# Side-chain replacements in a minibinder against RhaR

The target is the HTH araC/xylS-type domain of the transcriptional activator RhaR from *Mannheimia succiniciproducens*.

Target sequence: ESLFSALNQSISQEFYLADFCRQHQLAVSSVRRIFKQQTNMTIAQYLQKLRLCRAATLLRNTSESVANIAIRCGYSDSNYFSSVFGKTFSCTPTEYRSR

Starting binder: MPTRAERLRRGLEIVRKLRENVEEISHAKFALAIAVVFALGGIDDPELRELFRKYAADGFTPETKREVLEKLAKVLEKELKKEEEKEQ

Here is the predicted structure of the unmutated complex.
Amino acid sequence: ESLFSALNQSISQEFYLADFCRQHQLAVSSVRRIFKQQTNMTIAQYLQKLRLCRAATLLRNTSESVANIAIRCGYSDSNYFSSVFGKTFSCTPTEYRSR
Amino acid sequence: MPTRAERLRRGLEIVRKLRENVEEISHAKFALAIAVVFALGGIDDPELRELFRKYAADGFTPETKREVLEKLAKVLEKELKKEEEKEQ
């Protein structure tokens, strides 16, 4: 269930945008440009932020291993997950859980 | 090629559908749908842009989604009236 949810989230966002743009006769590039103008983030950066915020919630509210949380949040490489988590939260996932 | 008035009407329809689904739609899908509405209408409203950016950064709630949708609907309606007046 958790793996399915993580995969659905990743795949659905890209499929959703392309389908939405097709329905409205818009270029995907135009929507990406507007998205960045409105948020100061690319769509990919925004999705990563959401994944990291979800991971932070799981670290505080569950006893799941850091590796399992990384997988549930769509990261295939827990070292990479820990690196990007650290950049966002200024501490490792293990340290974040202990605070 | 749809006219600007037609694109603005499509934007209002999307806003109405999003309002009906604020509890169910994910934050990411909501943000992407709003970007589509901005693109359809060519919306350039600095106050709305800053509000959307703030709420996107903080994480949307149903209440903040509704606020964005209300303000966006007002901007779209205003722009649509301008387009309809040009045809007169």

All structures and outcomes here are computed predictions, not laboratory measurements.

## Mutant 1: P2S/F38L

The starting binder is the first parent. Its loop residue P2 grazes target Q25, while F38 in helix 2 rests against target I34 and Q38. What happens when both shrink?

Result: The pair is expected to enhance affinity, and this mutant becomes the parent. S2 has no steady contact, L38 keeps both partners, and binder R53 leaves target T39. Leucine may fit more easily than a ring, but neither replacement is tested alone.

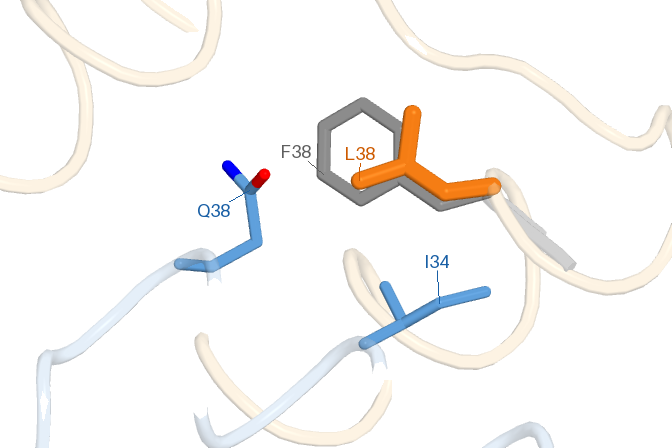
F38L beside target I34 and Q38, with the old side chain gray, the new one orange and target residues blue. Each close-up shows one of several predicted models, with close polar atoms joined by dashes; the discussion ignores those that don't recur across predictions.

## Mutant 2: L48F

Binder L48, in helix 3, only brushes target Q38. Does an aromatic ring matter here?

Result: Predicted affinity rises, and F48 is kept. Its own contact stays marginal, but binder I14 now meets target F20 and binder R53 regains target T39. The benefit may be indirect, through the way the binder's helices settle together.

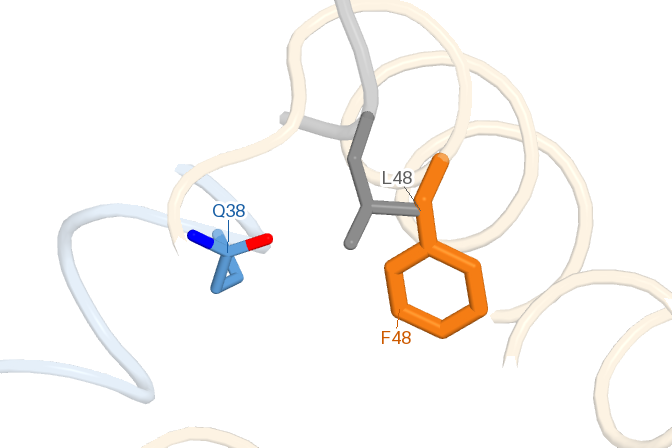
L48F with target Q38.

## Mutant 3: A28Q

In helix 2, binder A28 lightly touches target Q13, Y46, L47 and L50. How does a longer, polar side chain fare?

Result: Glutamine is expected to reduce affinity, so A28 stays. Q28 leans on target Q13 and the binder gains contacts with target H24, but binder I14 loses target F20. The added bulk may shift the binder's seating.

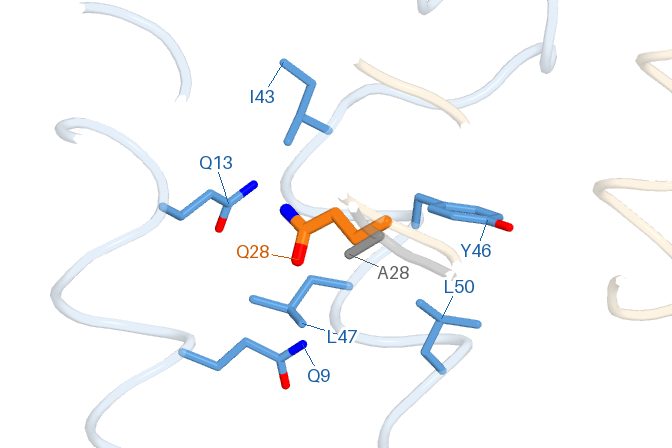
A28Q among target Q9, Q13, I43, Y46, L47 and L50.

## Mutant 4: I43L

Binder I43 lies in a loop, just within reach of target Q38. What does moving its side-chain branch do?

Result: Enhanced affinity is expected, and L43 joins the parent. The contacts are unchanged and do not explain the gain.

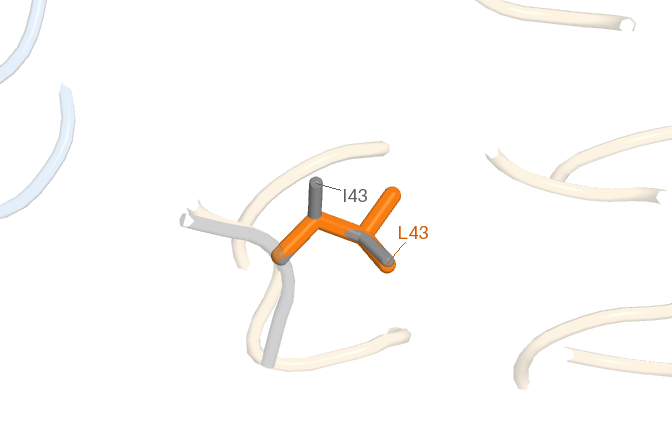
I43L, with no target residue near enough to draw.

## Mutant 5: R49P

Binder R49, in helix 3, lies against target Q38. What follows from putting proline there?

Result: Expected affinity falls sharply, and R49 is retained. Proline still touches target Q38, but contacts rearrange elsewhere: binder A31, L38 and A39 lose target F35, I34 and L26, respectively. Lacking a backbone NH, proline probably distorts helix 3 and disturbs its neighbour.

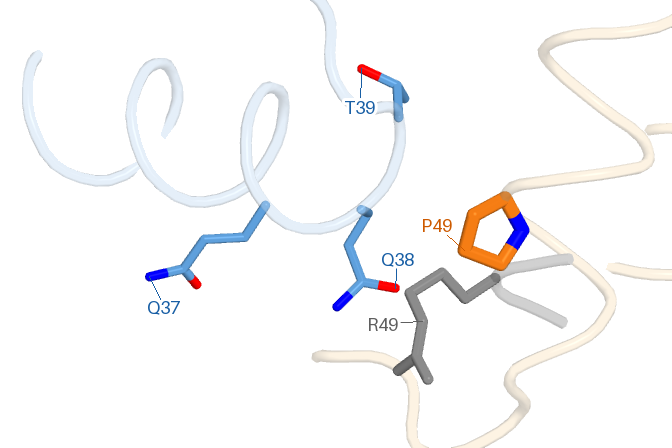
R49P near target Q37, Q38 and T39.

## Mutant 6: K29S

Binder K29, in helix 2, lies along target Y16 and shares a backbone hydrogen bond with it. How does serine compare?

Result: The replacement is expected to reduce affinity and is dropped. S29 makes no lasting contact, and other binder residues lose their hold on target Q13, Y16 and F20. Lysine's long hydrocarbon stem probably covers the tyrosine ring in a way serine cannot.

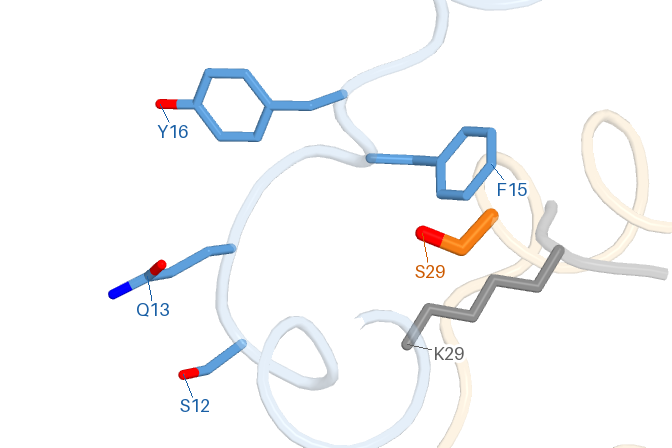
K29S with target S12, Q13, F15 and Y16.

## Mutant 7: I14Y

From helix 1, binder I14 contacts target F20 and H24. What if another ring faces these two?

Result: Reduced affinity is predicted, so the parent stands. Y14 keeps both partners, but binder A28 loses target Q13. The larger side chain may nudge helix 2 out of position.

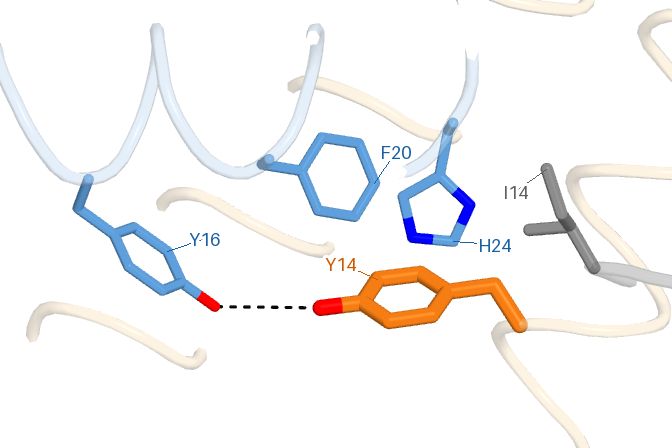
I14Y beside target Y16, F20 and H24.

## Mutant 8: A56V/D58E

In helix 3, binder A56 skims target T39, Y46 and K49, while binder D58 has no steady partner. What does enlarging both do?

Result: Together they are expected to enhance affinity, and both are carried forward. V56 nestles against target T39, M41 and Y46, with a backbone hydrogen bond to target K49, which E58 only grazes. Valine plausibly fills a largely nonpolar hollow, though the pairing leaves the credit uncertain.

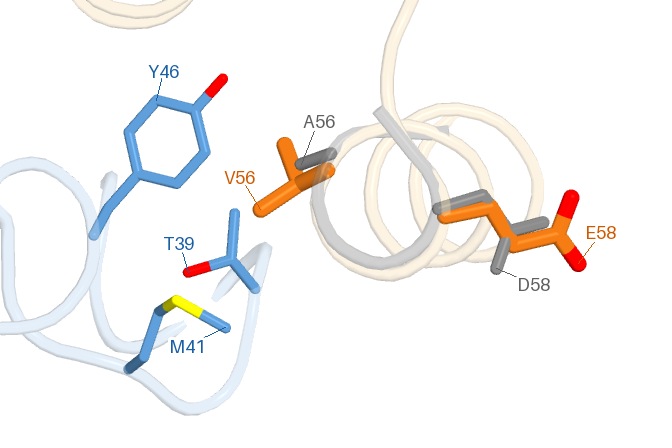
A56V/D58E with target T39, M41 and Y46.

## Mutant 9: A31I

Binder A31, in helix 2, sits against target Y46. How does more hydrophobic bulk affect the design?

Result: Predicted affinity drops, and alanine stays. I31 reaches target F35 as well as Y46, while binder F52 trades target Q38 for F35. Despite the new contacts, isoleucine may crowd a spot where the helix needs a close approach.

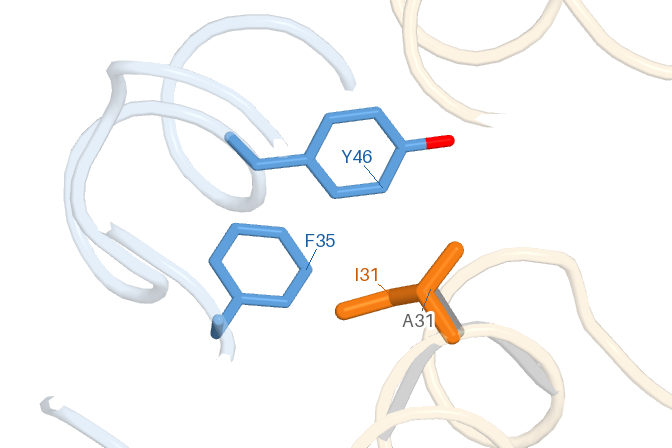
A31I against target F35 and Y46.

## Mutant 10: H27D/D45N

Binder H27, in helix 2, touches target L50, and binder D45, in a loop, has no regular contact. What happens when one gains a negative charge and the other loses it?

Result: Little change in affinity is expected, and the parent is kept. D27 gives up target L50 and merely brushes Y46, while N45 remains unengaged. The histidine contact seems dispensable, unless the two replacements offset each other.

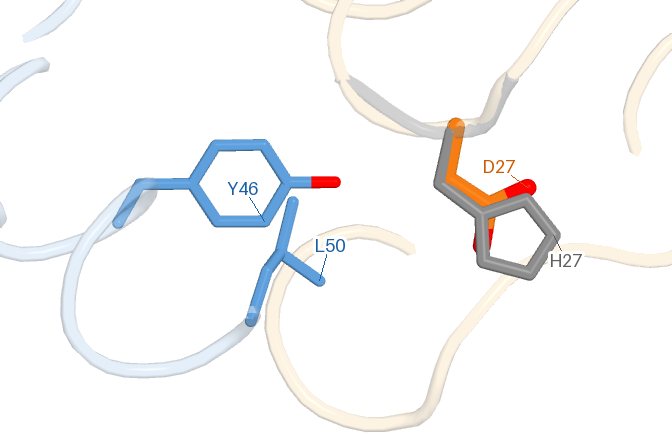
H27D near target Y46 and L50.

## Mutant 11: V56N

Binder V56 contacts target T39, M41 and Y46 and has a backbone hydrogen bond to K49. How does a polar residue of similar size behave?

Result: Asparagine is expected to reduce affinity greatly, so V56 remains. N56 touches and hydrogen-bonds to target Y46 but loses T39, M41 and K49, and helix 2 contacts shift. The new bond probably cannot repay the lost nonpolar fit and the cost of burying an amide.

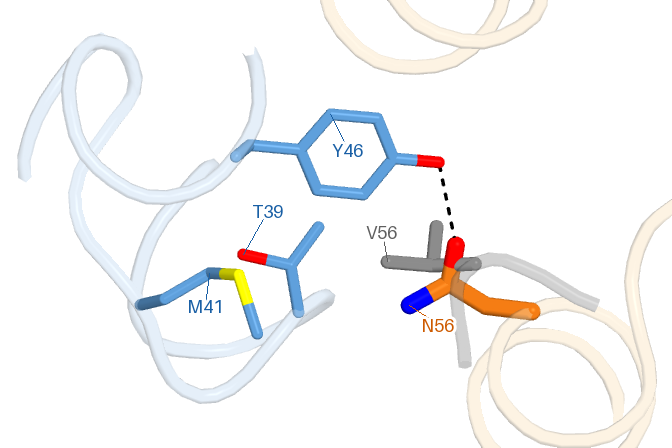
V56N with target T39, M41 and Y46.

## Mutant 12: I14K/L40F

Binder I14 meets target F20 and H24, and binder L40, in helix 2, meets target H24 and L26. What do a charge and a ring bring?

Result: The combination lowers expected affinity and is set aside. K14 retains only target F20, F40 keeps leucine's partners, and binder V56 loses its bond to target K49. Either charge or bulk could unsettle this largely nonpolar patch.

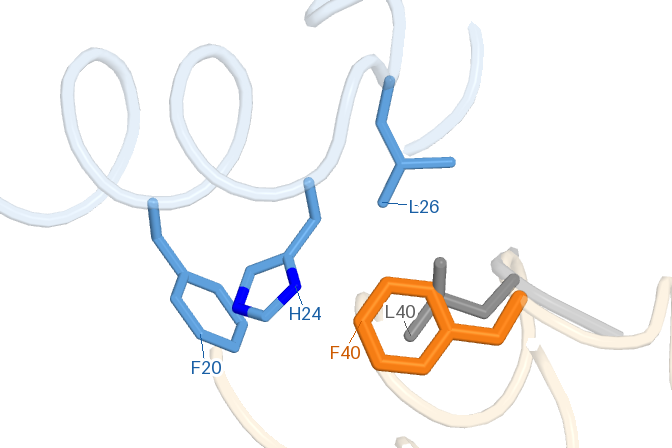
L40F beside target F20, H24 and L26.

## Mutant 13: L38K/E58L

Binder L38 rests on target I34 and Q38, while binder E58 faintly touches target K49. What if the first becomes charged and the second nonpolar?

Result: This mutant is expected to reduce affinity and is not adopted. K38 holds only target I34, L58 has no steady partner, and binder D44 loses its hydrogen bonds to target Q37 and Q38. Lysine might draw D44 away, although the two replacements cannot be separated.

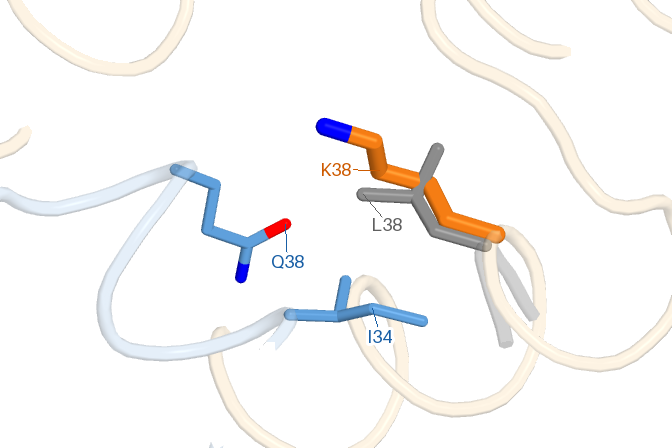
L38K with target I34 and Q38.

## Mutant 14: R49Y

Binder R49 still lies against target Q38. How does tyrosine fare in its place?

Result: Lower affinity is predicted, and arginine stays. Y49 contacts target Q38, but binder L38 no longer does, and binder D44 loses its bonds to target Q37 and Q38. Arginine's flexibility and charge may help organize this polar cluster, a role neither tyrosine nor proline would fill.

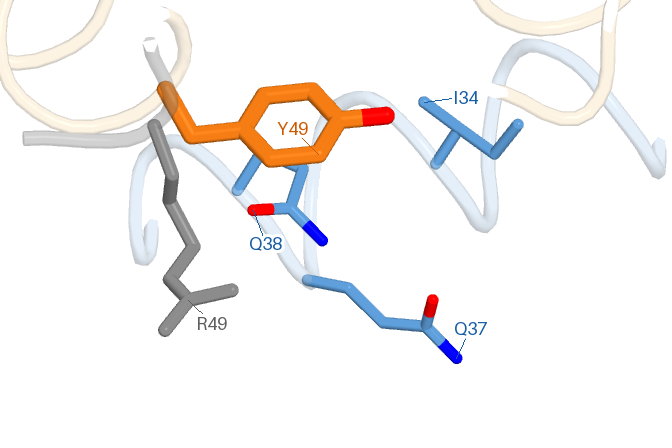
R49Y near target I34, Q37 and Q38.

## Mutant 15: E58Q

Binder E58 makes only glancing contact with target K49. Does its charge matter?

Result: Expected affinity is about the same, and E58 stays. Q58 grazes the same lysine, and binder R10 gains a hydrogen bond to target H24. Charge attraction at position 58 appears to contribute little.

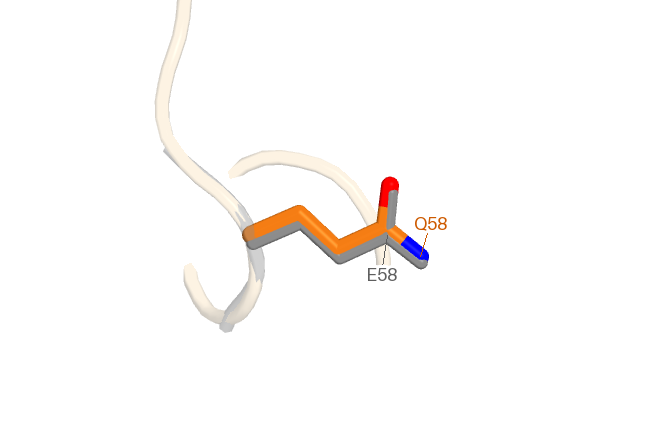
E58Q, with no target residue close enough to show.

## Mutant 16: L43I

Binder L43 lightly brushes target I34 and Q38 from its loop. What does restoring isoleucine do in the present parent?

Result: The reversal leaves predicted affinity essentially unchanged, so L43 is retained. Isoleucine brushes only target Q38. Leucine's advantage in mutant 4 may depend on the surrounding sequence or reflect variation between predictions.

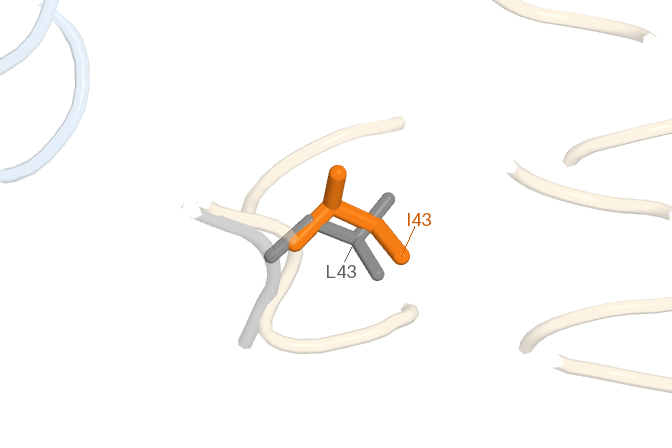
L43I, with no target residue in drawing range.

## Mutant 17: L32F

Binder L32, in helix 2, contacts target Y16, L17 and I43. How does phenylalanine compare?

Result: No appreciable change in affinity is expected, and the parent stands. F32 keeps those partners and adds target Q13 and L47. This hydrophobic site seems to accept either side chain without rewarding the wider contact.

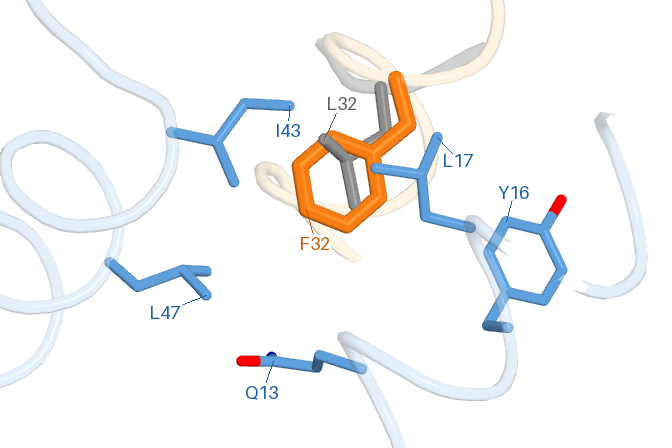
L32F among target Q13, Y16, L17, I43 and L47.

## The best design and what the target favors

Mutant 8, carrying P2S/F38L/I43L/L48F/A56V/D58E, ranks best, with predicted affinity far above that of the start.

Final sequence: MSTRAERLRRGLEIVRKLRENVEEISHAKFALAIAVVLALGGLDDPEFRELFRKYVAEGFTPETKREVLEKLAKVLEKELKKEEEKEQ

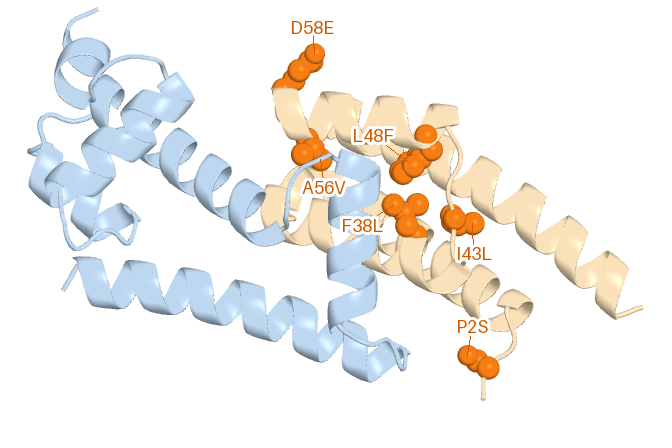
The final complex, with the target pale blue, the binder pale orange and side chains that differ from the start as orange spheres.

The predictions favor a mostly nonpolar face on binder helix 2, with alanine at 28 and 31, leucine or phenylalanine at 32, and the long K29 against target Y16. Binder A33, A35, V36, L38, A39 and L40 extend this face over target F20, H24, L26, V31, I34 and F35, helped by I14 from helix 1.

On helix 3, they favor a compact hydrophobic residue at 56, facing target T39, M41 and Y46, and phenylalanine at 48, probably for indirect support. Binder D44, R49, F52 and R53 gather around target Q38, while binder positions 43 and 58 tolerate conservative replacements in the final design.

Above all, the predictions argue against proline at 49 and a polar amide at 56. They also disfavor extra bulk at 14, 28 or 31, a short side chain at 29 and tyrosine at 49. Added contacts seem worthwhile only when the rest of the interface stays well seated.